The target is the beta subunit of a nitrile hydratase from Chloroflexota, or possibly one domain of it: MAKFVEGQRIRVSANSPAAPKALRDRLGVITSVVISHAPADFIAAHALEDSAEQKYEVKFEFDEKVRQVGEAQLETA

The starting binder is a nanobody: QVQLQESGGGLVQAGGSLRLSCAASGGTSSILSMAWFRQAPGKAREFAAGIRLFGGTTDYEDSVKGRFTISRDNAKNTMYLQMNSLKPEDTAVYYCAAREYYYSGRHYRPEQYDYWGKGTQVTVSS

Residues are numbered sequentially along each chain, without an antibody numbering scheme. The site comprises the target's strand residues E57, K59 and E64 through Q68, plus V34 and D63 in loops. Initially, the binder's CDR3 residues Y101 through S104 lie along these strands, its L32 meets target R67 and Q68, and its F54, N74 and A75 reach toward target D41 and F42.

All structures and binding effects here come from building and evaluating computer models, not from measurements. Each candidate is compared with the parent sequence, the best design up to that point.

What does Y102->R do in CDR3? It brings a large predicted loss. The tyrosine hydrogen-bonds to target E57, rests against E57 and V66, and pairs its backbone with V66. Arginine might seem a natural partner for a glutamate, but the model cannot place this candidate confidently, suggesting that charge is no substitute for the ring's fit.

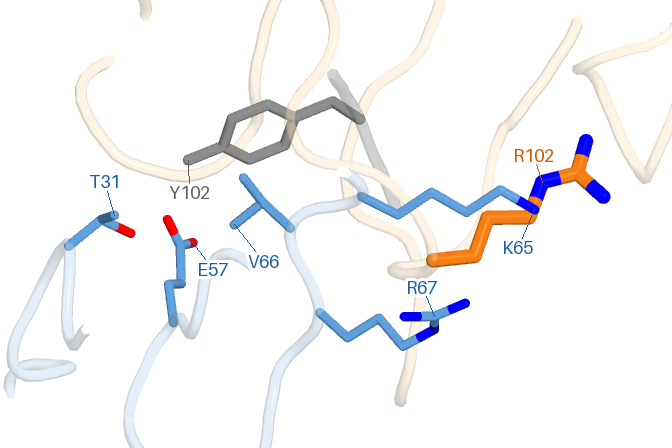
Y102->R overlaid on the parent's pose near target E57 and V66, with the old side chain gray, the new one orange and target residues blue. In every panel, a dashed line is a polar contact in that particular model; a bond that most other predictions lack is treated as absent in the text.

How does S30->G + G55->A, in CDR1 and CDR2, fare? The pair ranks better and becomes the parent sequence. The binder shifts, yet neither position touches the target consistently before or after. Altered loop flexibility could be responsible, but the contacts offer no explanation, and neither change can take the credit alone.

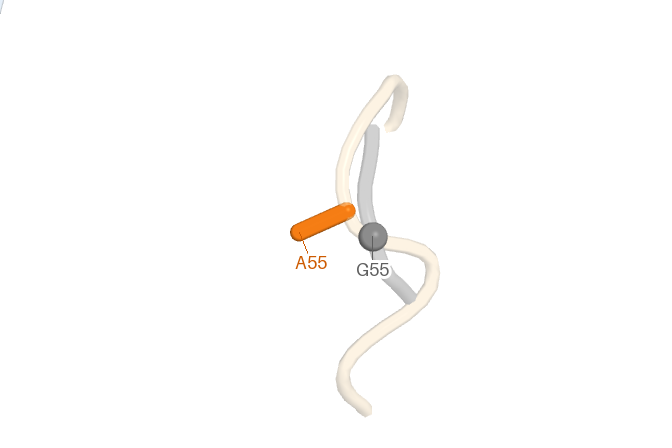
G55->A, with no target residue near enough to draw.

What about E100->D in CDR3? The ranking holds level, and the parent stays. Although the pose moves, both acidic side chains only graze target V66 and R67, so shortening this one probably gives up little.

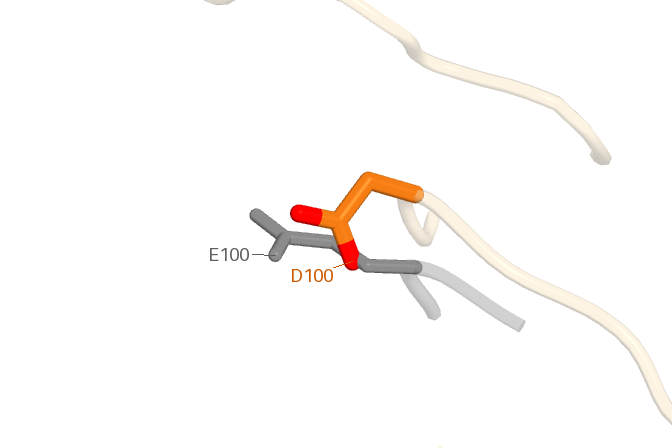
E100->D, with no target residue in drawing range.

What happens with Y101->L, next door? This is predicted to destabilize the complex severely. The tyrosine lies against target K65, and with leucine no reliable pose emerges. An aromatic face can cover a lysine's long hydrocarbon stem, which a smaller, branched side chain may do poorly.

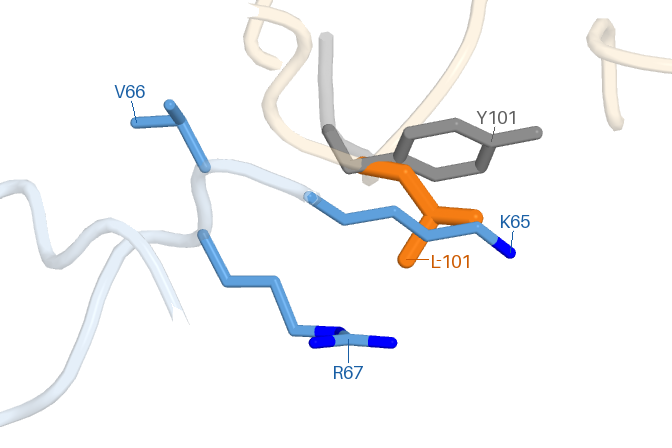
Y101->L overlaid on the parent's pose beside target K65, V66 and R67.

How does Y102->E compare? It ranks far worse, leaving the binding geometry uncertain. Glutamate would put a negative charge beside target E57, where tyrosine makes a hydrogen bond. Since arginine also fares badly, the loss of the ring against E57 and V66 is the likelier shared cause.

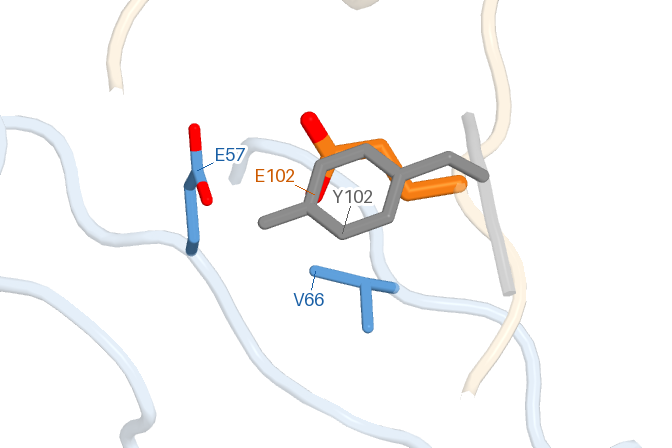
Y102->E overlaid on the parent's pose near target E57 and V66.

What comes of F54->I in CDR2? It is predicted to boost binding and is carried forward. In the current parent, phenylalanine only skims target E57 and Q68, whereas isoleucine settles against V34 and E57. Its compact, branched shape may suit the surface formed by the valine and the glutamate's stem.

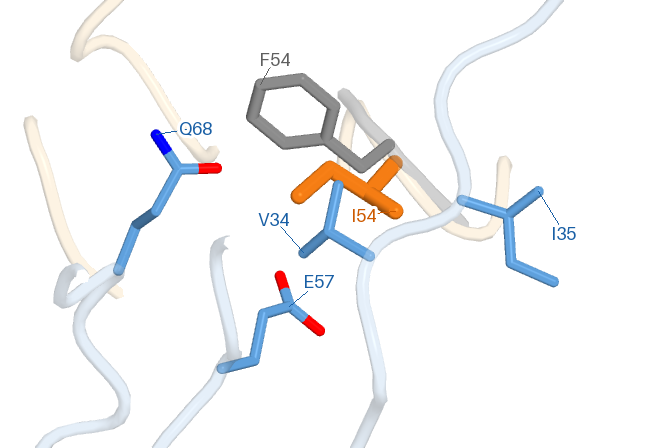
F54->I among target V34, I35, E57 and Q68.

What is the effect of L32->Y in CDR1? The predicted loss is large. Leucine nestles against target R67 and Q68, both of which offer nonpolar carbons beneath polar tips. The tyrosine candidate has no dependable pose, perhaps because its rigid ring does not fit there.

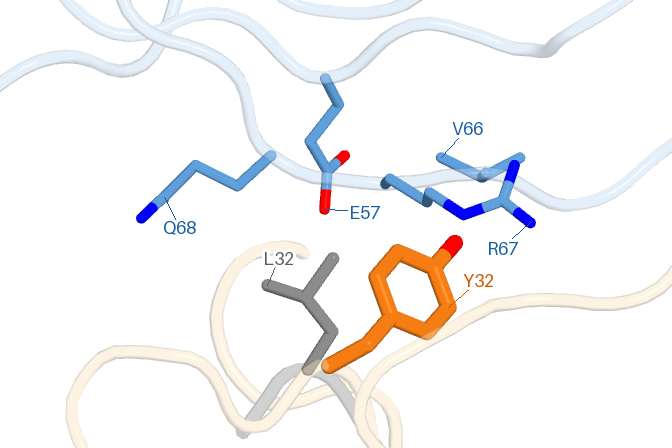
L32->Y overlaid on the parent's pose near target E57, V66, R67 and Q68.

How does E100->D behave now that the parent carries I54? It ranks about the same and is set aside. Glutamate brushes target V66 and R67, and aspartate only V66, so the lost touch appears to matter little.

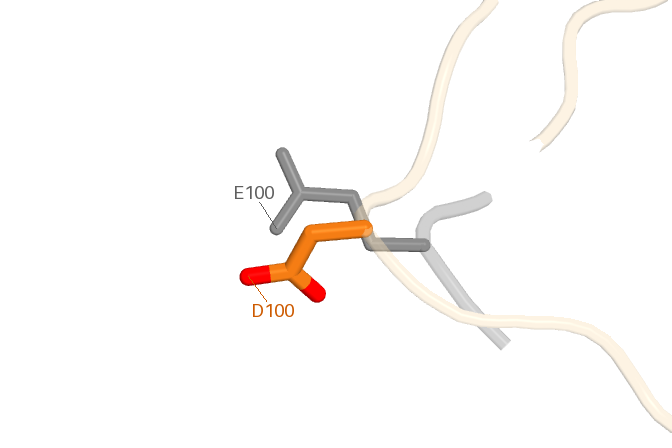
E100->D, with no target residue close enough to show.

Where does Y103->K in CDR3 lead? It is predicted to diminish binding sharply, and the model finds no convincing placement. The tyrosine leans on target K65. Lysine could in principle pair with the target's nearby D63 or E64, but it removes the ring and brings a like charge toward K65, either of which might explain the result.

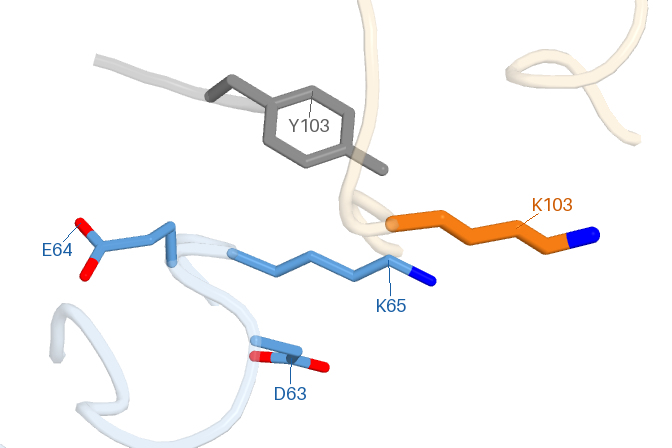
Y103->K overlaid on the parent's pose beside target D63, E64 and K65.

And S104->L, one step along the loop? This is predicted to stabilize the complex, and it joins the parent sequence. Serine hydrogen-bonded to target K59 in the starting design, but by now makes only glancing contact with K59, E64 and V66. As the pose adjusts, leucine fits against K59 and V66, plausibly burying more nonpolar surface.

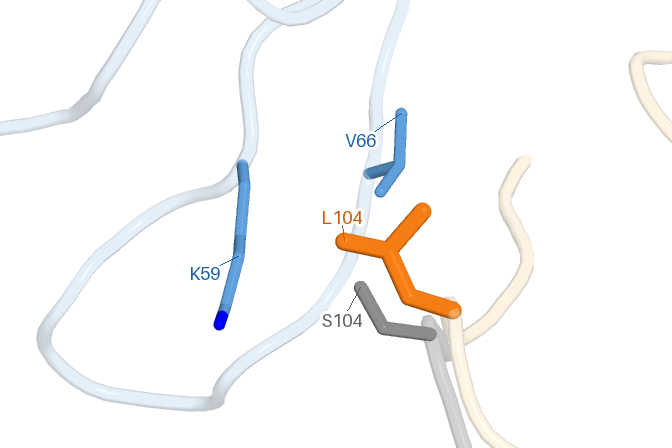
S104->L next to target K59 and V66.

What does Y102->H + L104->M produce? The result is a predicted loss, so the parent is retained. Histidine keeps the hydrogen bond to target E57 and both the backbone pairing and packing with V66, but no longer packs against E57. Methionine keeps V66 while trading K59 for target T31. The binder also shifts, bringing its framework N74 against target F42. Poorer coverage of E57 and K59 may be the cost, though the two changes cannot be separated.

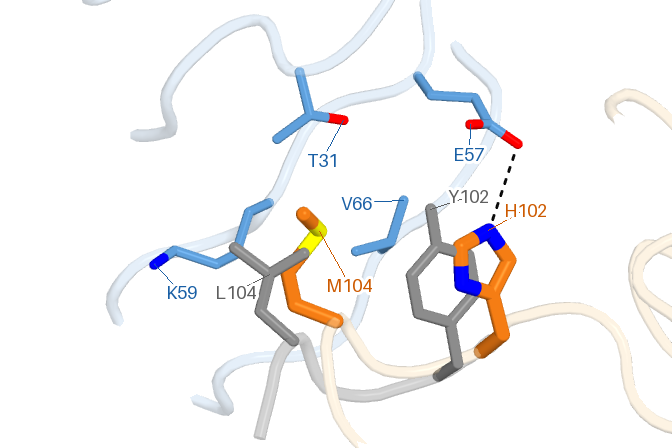
Y102->H + L104->M with target T31, E57, K59 and V66.

How does S29->K in CDR1 turn out? It ranks much worse, with no trustworthy pose. Serine has only a marginal contact with target Q68, which does not account for so large an effect. A long, charged side chain might disturb the loop that carries the binder's L32.

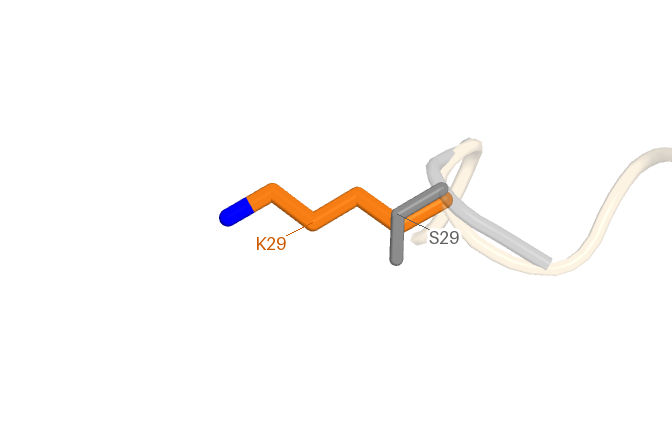
S29->K overlaid on the parent's pose, with no target residue in drawing range.

What if the reversal I54->F is made? The prediction is essentially unchanged, and isoleucine stays. In a shifted pose, phenylalanine holds on to target V34 but leaves E57. Isoleucine's earlier advantage thus seems to depend on context, as this parent also carries L104.

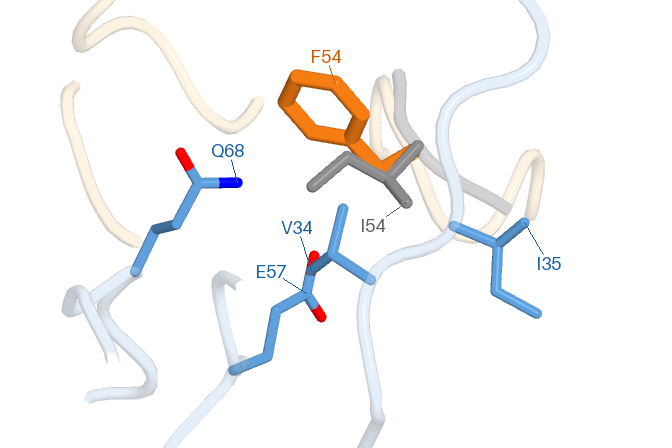
I54->F among target V34, I35, E57 and Q68.

How does L32->V perform? It is predicted to weaken binding greatly, and the binder's placement becomes unclear. Valine is hydrophobic but shorter, and may fall short of target R67 and Q68. Taken with the tyrosine result, this points to a need for leucine's particular size and shape.

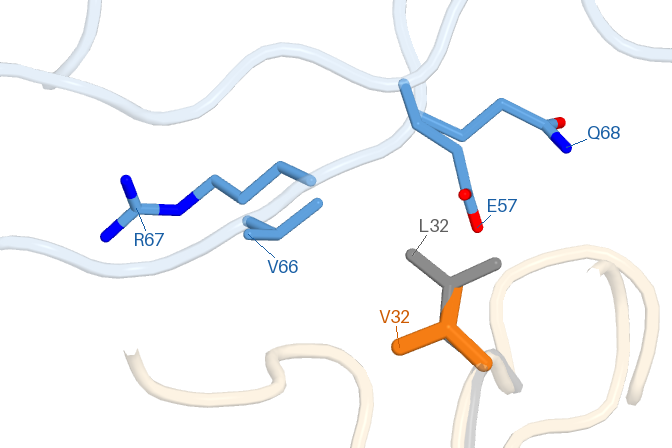
L32->V overlaid on the parent's pose near target E57, V66, R67 and Q68.

What follows from L32->M + Y102->H? This candidate ranks far below the parent. The binder relocates: methionine leaves target R67 and Q68 for H37, while histidine abandons E57 and V66 to rest on target I35 and pair with its backbone. Altering both anchors apparently undoes the original arrangement, but each one's share is unknown.

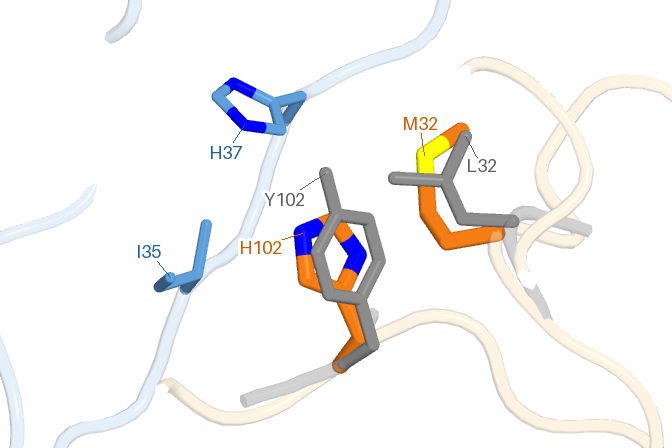
L32->M + Y102->H near target I35 and H37, with the parent overlaid on the new pose.

What does L53->N do in CDR2? It gives no appreciable predicted gain or loss and is not kept. Neither leucine nor the polar asparagine makes lasting contact with the target, which probably explains the tolerance.

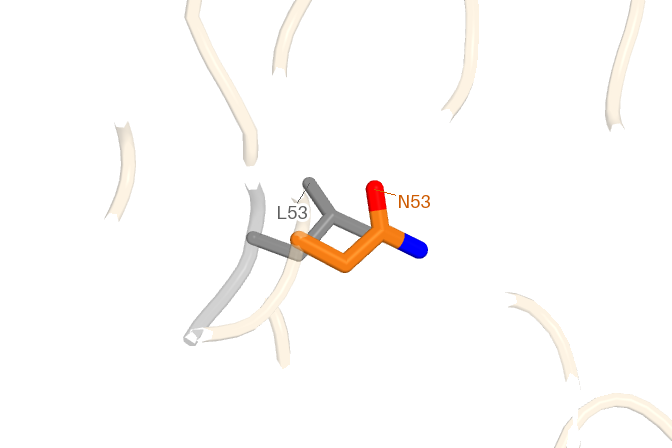
L53->N, with no target residue near enough to draw.

And L53->Q? The candidate ties with the parent, which stays. The pose moves, but the longer amide finds no stable partner on the target either.

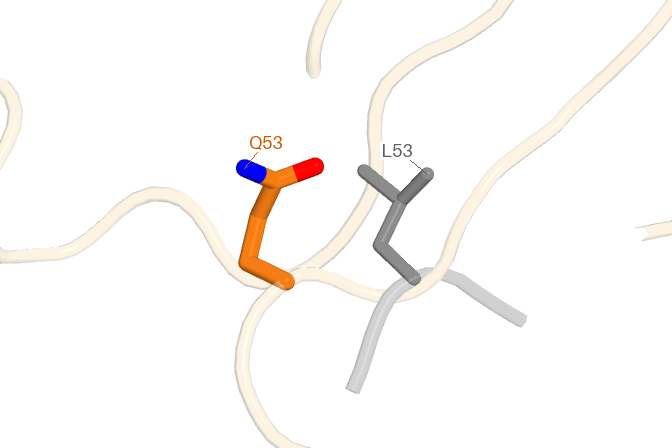
L53->Q, with no target residue close enough to show.

How do the changes I54->F + E100->D fare together? The predicted effect is neutral, so neither is adopted. Phenylalanine keeps target V34 and exchanges E57 for Q68, while aspartate just brushes R67. In the shifted pose the binder's L32 loses Q68, so the ring may be compensating there.

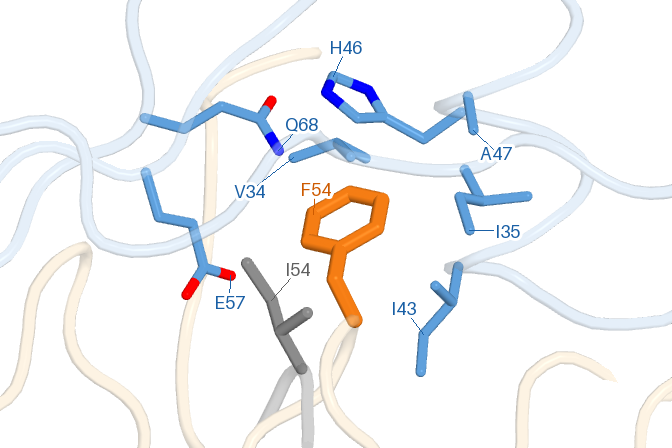
I54->F with surrounding target residues, including V34, E57 and Q68.

What does E100->D do alone in this parent? Once again the ranking barely moves, and glutamate remains. Both side chains make only faint contact with target V66 and R67, consistent with a position at the edge of the interface.

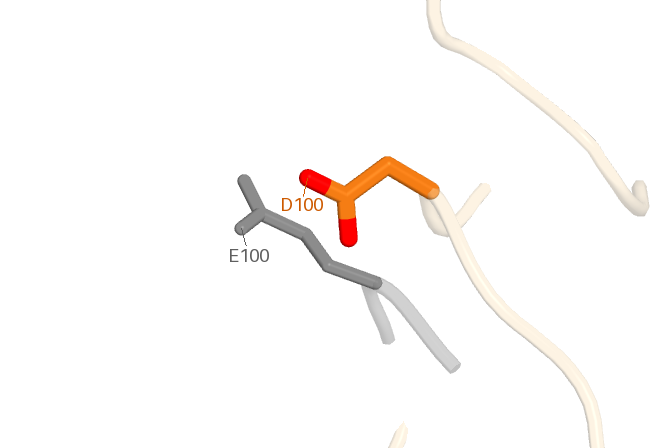
E100->D, with no target residue in drawing range.

The best design overall carries S30->G + F54->I + G55->A + S104->L: QVQLQESGGGLVQAGGSLRLSCAASGGTSGILSMAWFRQAPGKAREFAAGIRLIAGTTDYEDSVKGRFTISRDNAKNTMYLQMNSLKPEDTAVYYCAAREYYYLGRHYRPEQYDYWGKGTQVTVSS

It ranks far better than the starting nanobody, although its predicted interface is only moderately confident.

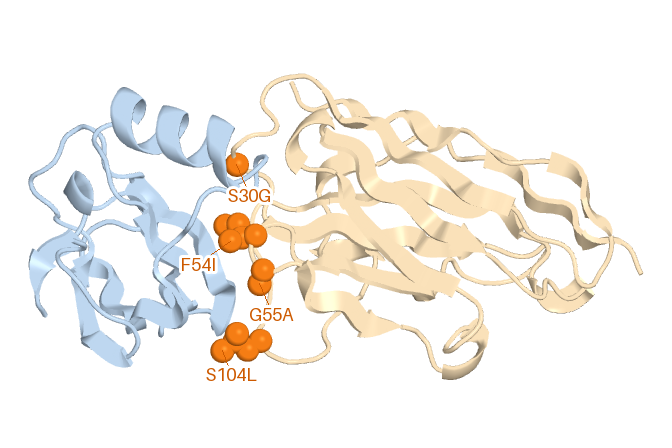
The final complex, with the target pale blue, the binder pale orange and side chains that differ from the start as orange spheres.

For this target, the predictions favor a binder that covers V66 and the stems of the long polar residues around it. Tyrosine at binder position 102 is central, hydrogen-bonding to target E57 and pairing its backbone with V66. Flanking tyrosines at 101 and 103 cover target K65, with 103 also reaching E64. Leucine is favored at 32, against target R67 and Q68, and at 104, against K59 and V66. Position 54 suits a hydrophobic residue against target V34, with isoleucine and phenylalanine comparable in the final background. G30 and A55 are favored as a pair, for reasons the contacts leave open.

There is predicted room for asparagine or glutamine at binder position 53 and either acid at 100. The models argue against charged residues at 102, lysine at 103 or 29, leucine at 101, valine or tyrosine at 32, and both combinations containing H102. Although the site is rich in charges, the predictions favor well-fitted rings and nonpolar side chains over the new charges tried here.